# Designing a minibinder for a molybdopterin-binding protein

The target is a molybdopterin-binding protein from Epsilonproteobacteria, possibly a single domain of it.

Target sequence: MKTPHFYAVIIGSEILNGRREDKHFLYLRDALLRRGFTLFSSCIIKDDPTLIYNTFSVIKNDPDAVMFSFGGIGSTPDDLTRQIASNVFSDGE

Starting binder, 73 residues: SEEELAELVLQLNSGGGNKPVIFADPEPIPRLSDSMLELIRRRLAARSPEVAEIVVDFLRDLREELREEAARQ

Every structure and outcome here is computed, and none is measured.

The binder's strand, V21 to A24, pairs with the target backbone at M67 and S69. Its third helix lays V51, I54 and F58 against a largely hydrophobic target surface that includes F6, F37, V66 and F68, while binder D57 and D61 reach the target's R34 and R35. On the other side, binder L8, Q11 and D25 meet target R82, and the loop residue K19 lies between target K60 and F89.

Each design is built from the best design so far and compared with it. All replacements are in the binder.

## Design 1

Q to Y at position 11, with D to S at position 61, is computed to be strongly unfavorable. In the loop, Y11 gives up glutamine's hydrogen bonds to the backbone of target R82 and S86 and moves to M67 and F89. In the third helix, S61 loses the salt bridges to target R34 and R35. The pose shifts, and either replacement could be responsible.

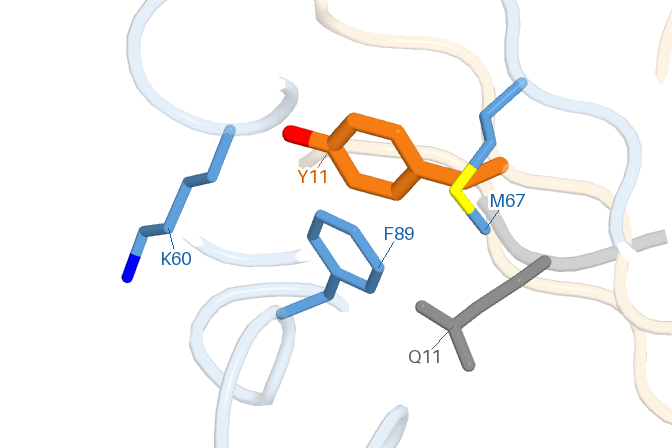
Q to Y at position 11 near target M67 and F89, with the old binder laid onto the new pose (old side chain gray, new orange, target residues blue). Dashes in these pictures mark polar contacts in a single prediction; the text counts only contacts that most of the models share.

## Design 2

The calculation heavily disfavors F to K at position 23 with R to K at position 47. On the strand, F23 rests against target S69, R82 and A85, whereas lysine only grazes S69, and the binder shifts. Position 47 has no lasting contact either way, so losing the ring, and putting a positive charge near target R82, is the likelier cause.

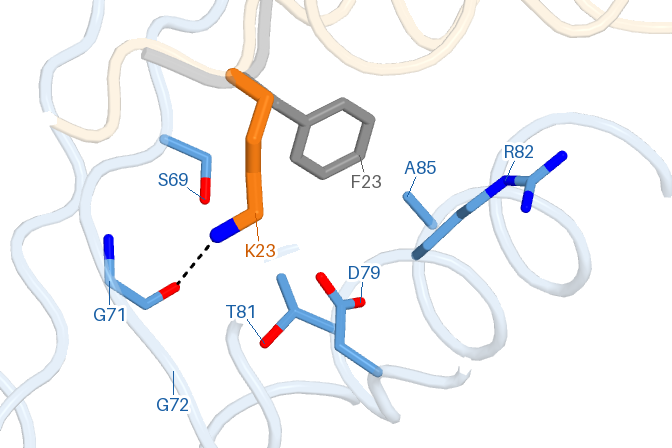
F to K at position 23, with target S69, R82 and A85.

## Design 3

K to R at position 19 and E to A at position 50 are together predicted to be beneficial. R19 keeps the hydrogen bond to the backbone of target K60 and adds one to that of D62, while A50 nearly withdraws from target F37. Arginine's branched tip may suit these backbone carbonyls, though its share of the gain is not isolated. Both replacements carry forward.

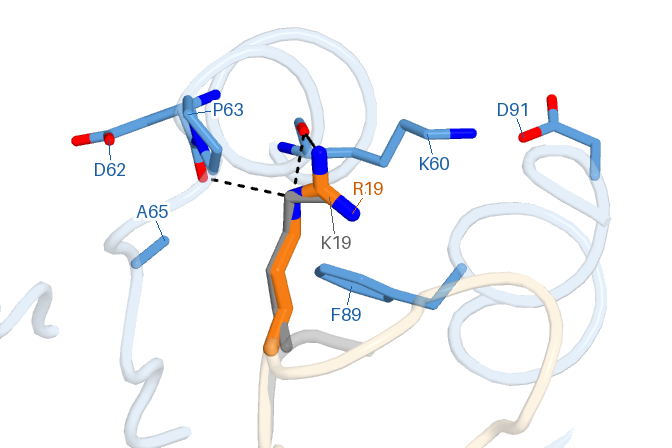
K to R at position 19, with target K60, D62 and F89.

## Design 4

With R to H at position 19 and V to H at position 55, the binder is far less likely to bind, by the model. No reliable pose emerges, so new contacts cannot be read. Histidine may be too short to replace arginine's backbone hydrogen bonds, or too polar for position 55, beside target F68.

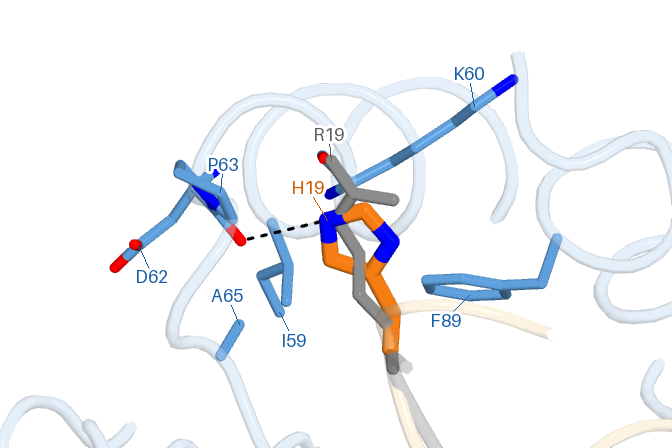
R to H at position 19, with target K60, D62 and F89.

## Design 5

D to W at position 25, D to Y at position 57 and D to E at position 61 are markedly inferior by the score. W25, just past the strand, loses the salt bridge to target R82 and finds no new partner. Y57 trades its bridge with target R35 for a hydrogen bond to R34, and E61 leaves R34 for Y27. The pose shifts, plausibly because these charge pairs help to locate the binder.

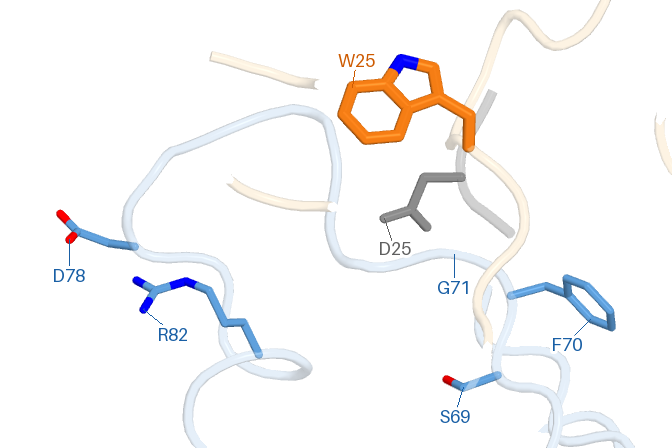
D to W at position 25, with target D78 and R82.

## Design 6

G to H at position 15 with D to Y at position 57 is predicted to be neutral. H15 reaches from the loop to target E93, and Y57 stays against target R35 without the salt bridge. That bridge seems dispensable here, unless the histidine offsets its loss. Neither replacement is kept.

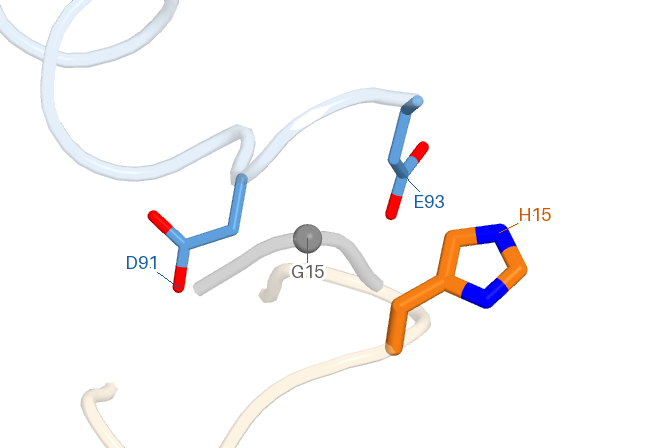
G to H at position 15 near target D91 and E93, with the old binder laid onto the new pose.

## Design 7

The calculation disfavors R to M at position 19 with F to W at position 58. M19 still touches target F89, but its side chain cannot donate hydrogen bonds to the backbone of K60 and D62. W58 retains phenylalanine's neighbors in the target and adds A31. The lost hydrogen bonds are the more visible cost, though the larger ring may also contribute.

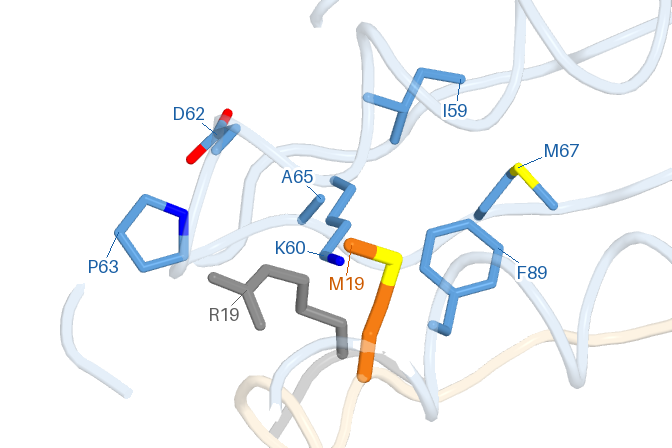
R to M at position 19, with target I59, K60, A65 and F89.

## Design 8

P to V at position 28, F to M at position 58 and E to D at position 69 are computed to be unfavorable. Binder position 28 only brushes the target, and 69 stays clear. M58 reaches target L32 and R35 but loses side-chain packing with Y27 and F70, suggesting that a flexible chain fills this aromatic site less well than phenylalanine.

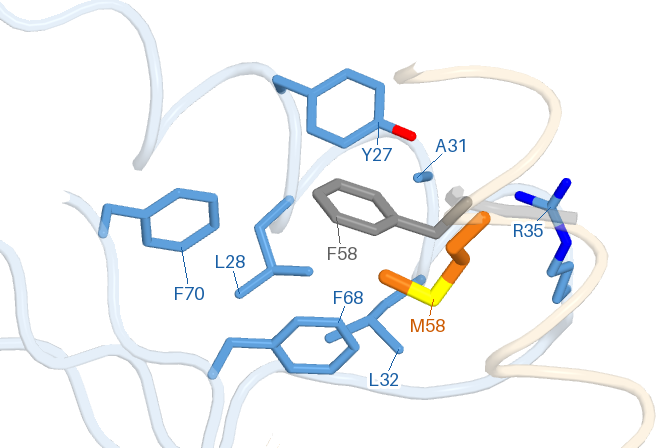
F to M at position 58, with target Y27, L32, F68 and F70.

## Design 9

Q to Y at position 11 with A to V at position 24 is superior by the score. Y11 exchanges glutamine's hydrogen bonds for packing against target S86 and F89. V24 preserves the strand pairing with target S69 and touches F68 as well as F70. Added nonpolar contact probably helps, and both replacements carry forward. The same tyrosine appears in design 1, which points to S61, or that combination, as the trouble there.

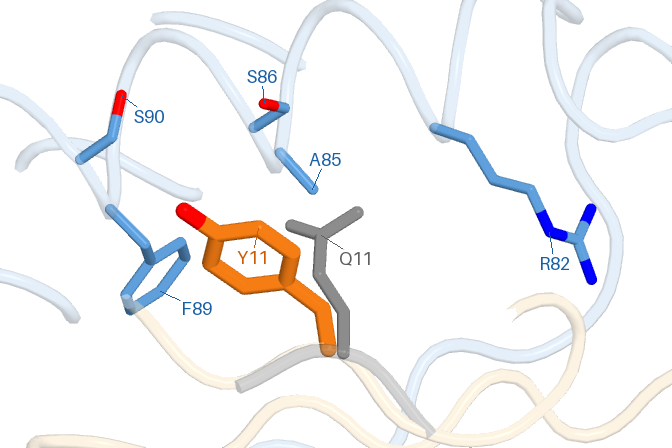
Q to Y at position 11, with target S86 and F89.

## Design 10

N to G at position 18 and L to V at position 62 leave the score about level. Loop position 18 has no lasting contact before or after, and V62 meets target Y27 as leucine does. The best design so far stands.

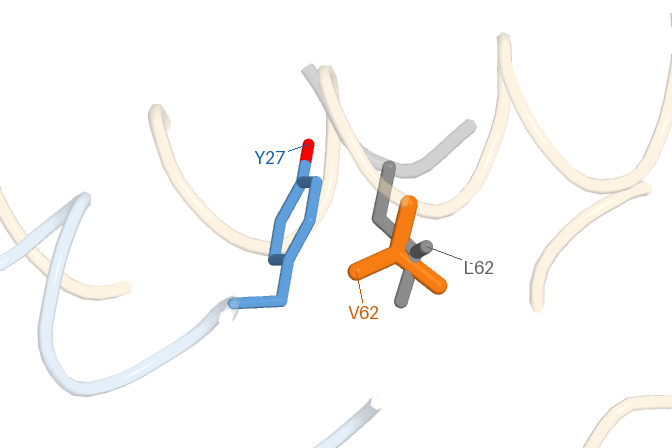
L to V at position 62, with target Y27.

## Design 11

F to L at position 23 and V to I at position 24 are predicted to be highly deleterious. L23 loses target S69, and I24 loses F68 despite a new backbone hydrogen bond to G71. The pose shifts, pulling binder L8 off target T76 and P77. The strand appears sensitive to shape even when its side chains remain hydrophobic.

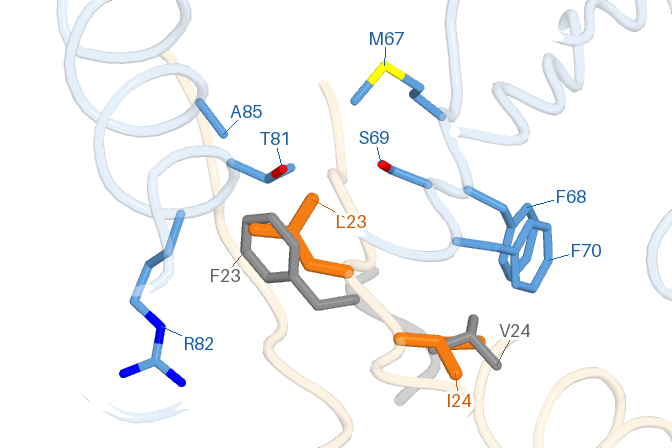
V to I at position 24 and F to L at position 23, with target F68, S69, F70 and R82.

## Design 12

By the model, G to W at position 17 with P to R at position 20 makes the binder much less likely to bind. W17, in the loop, gains target A85, S86 and F89. R20 leaves target V66 and hydrogen-bonds to the backbone of K60, D62 and A65. The binder shifts and its L8 loses its hold, so the new contacts seem to come at the expense of the existing fit.

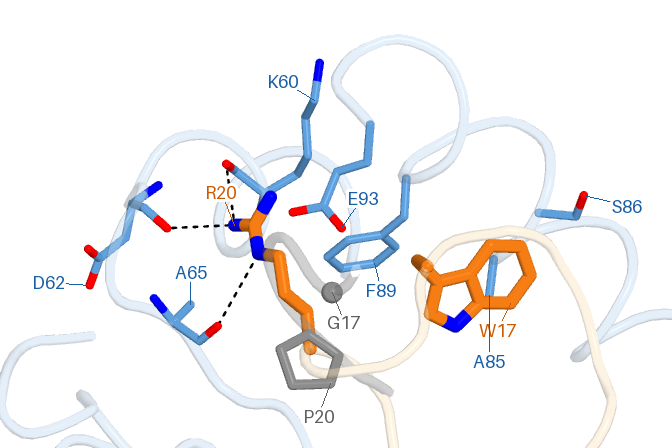
P to R at position 20 and G to W at position 17, with target K60, D62, S86 and F89.

## Design 13

Y to K at position 11, G to E at position 17 and R to K at position 47 are disfavored by the calculation. K11 keeps target S86 but loses F89, while E17 and K47 make no lasting contact. Binder N13 and S14 also release target E93. The missing aromatic contact is a plausible cause.

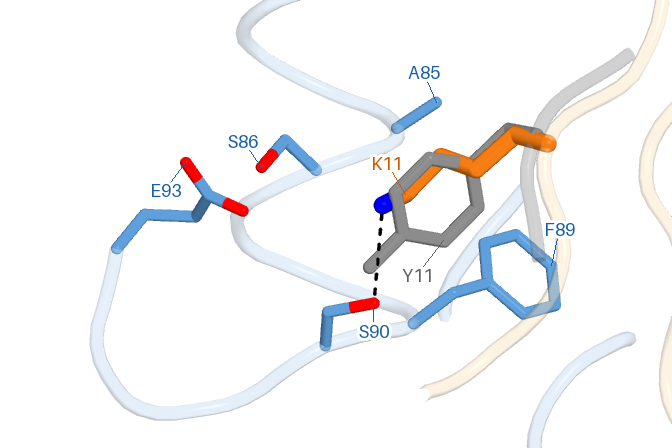
Y to K at position 11, with target S86, F89 and E93.

## Design 14

L to F at position 8, R to T at position 19 and D to G at position 25 prove inferior by the score. In the first helix, F8 keeps leucine's contacts. The short T19 loses the hydrogen bond to target K60, and G25 loses the salt bridge to target R82. Either polar loss could account for the result.

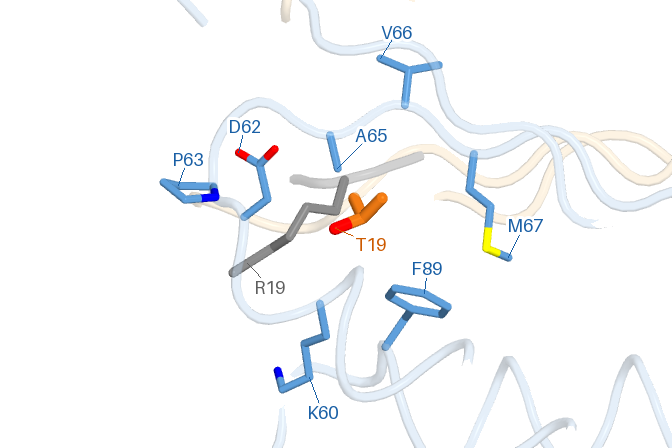
R to T at position 19, with target K60, A65 and F89.

## Design 15

I to L at position 22 with D to E at position 61 is computed to be very unfavorable. L22 retains the strand pairing and target F68, while E61 switches the salt bridge from target R35 to R34. Elsewhere, binder L8 loses target T76 and P77, and binder Y11 loses F89. The small changes at the replaced positions do not explain so large a drop.

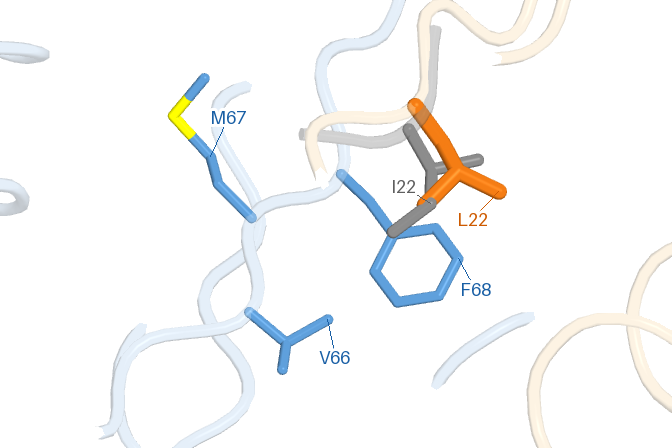
I to L at position 22, with target V66, M67 and F68.

## Design 16

G to N at position 15, R to E at position 47 and L to Y at position 62 are predicted to be neutral. N15 meets target E93, E47 forms a salt bridge with target K2, and Y62 adds a backbone hydrogen bond with target Y27. These peripheral additions bring no net gain and are dropped.

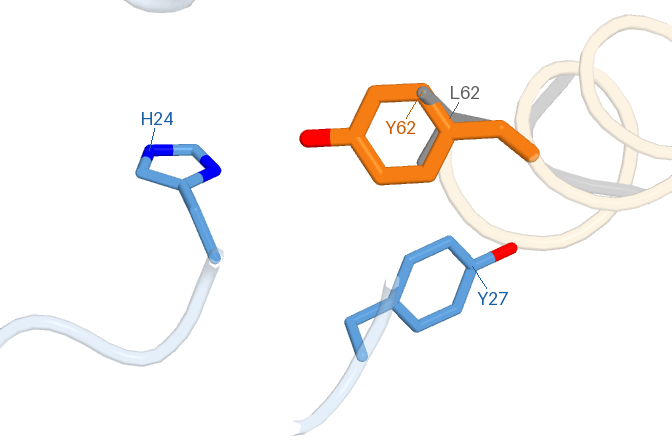
L to Y at position 62, with target H24 and Y27.

## Design 17

L to F at position 8 with Y to F at position 11 is predicted to be deleterious. F8 adds target S75 to leucine's contacts, and F11 keeps target S86 and F89, though binder S14 loses its hydrogen bond to target E93. The contacts do not clearly explain the decline.

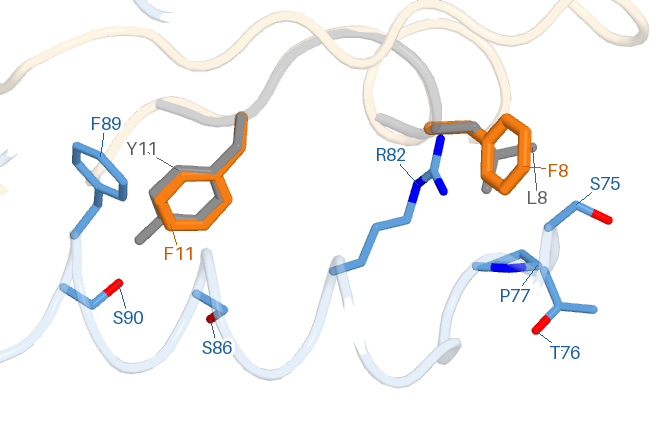
L to F at position 8 and Y to F at position 11, with target T76, P77, S86 and F89.

## Design 18

The calculation is indifferent to G to H at position 15 with S to L at position 48. Before and after, these loop positions merely skim target E93 and M1, respectively. Neither replacement is retained.

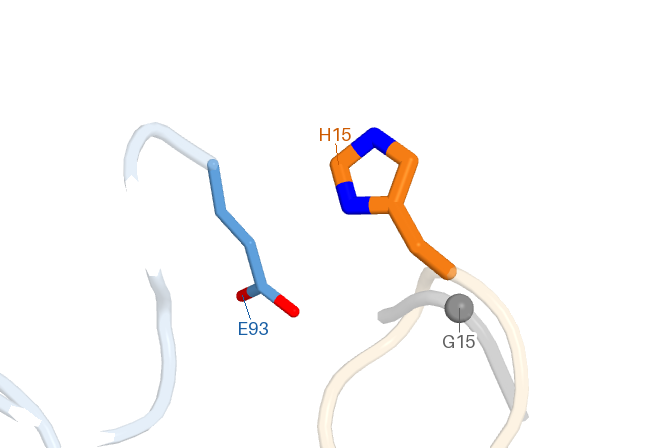
G to H at position 15, with target E93.

## Design 19

M to A at position 36, R to I at position 47 and E to D at position 65 are computed to be favorable. In the second helix, position 36 stays off the target, while the nonpolar I47 settles against target M1, which arginine only grazes. In the third helix, the shorter D65 gains a hydrogen bond to target Y27. Either new contact may help, and all three replacements are kept.

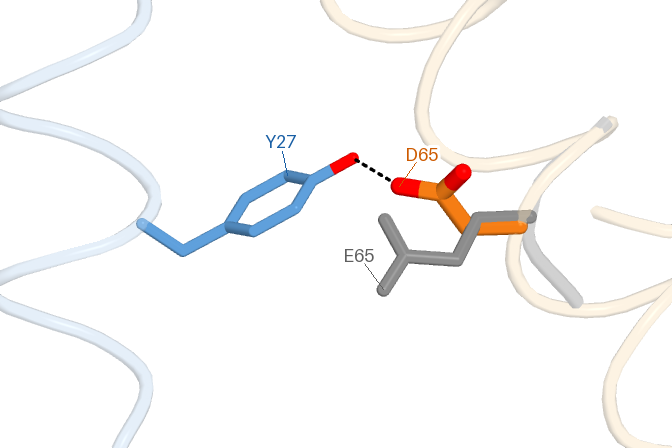
E to D at position 65, with target Y27.

## What the target wants

Design 19 is the best overall, combining Y11, R19, V24, A36, I47, A50 and D65. It is far superior to the start by the score, and its interface is predicted with confidence.

Final sequence: SEEELAELVLYLNSGGGNRPVIFVDPEPIPRLSDSALELIRRRLAAISPAVAEIVVDFLRDLREDLREEAARQ

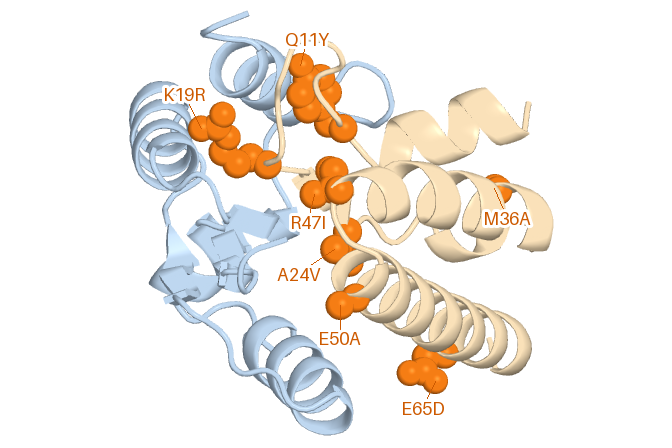
The final complex, with the target pale blue, the binder pale orange and side chains that differ from the start as orange spheres.

The predictions favor a binder strand paired with target M67 and S69, carrying I22, an aromatic F23 and a compact V24. Beside it, binder V51, I54 and F58 cover the hydrophobic surface around target V66, F37 and F68. Binder position 19 appears to need a long hydrogen-bond donor for the backbone of target K60, and position 25 an acid for target R82. Leucine at 8 and tyrosine at 11 hold the flank from target T76 to F89, while binder I47 and D65 may add grip at the edges.

Binder positions 15, 18, 48 and 62 seem tolerant. The predictions argue against reshaping the strand, replacing F58 or D61, enlarging L8, or crowding the loop at 17 and 20, although each of these was tested only alongside other replacements.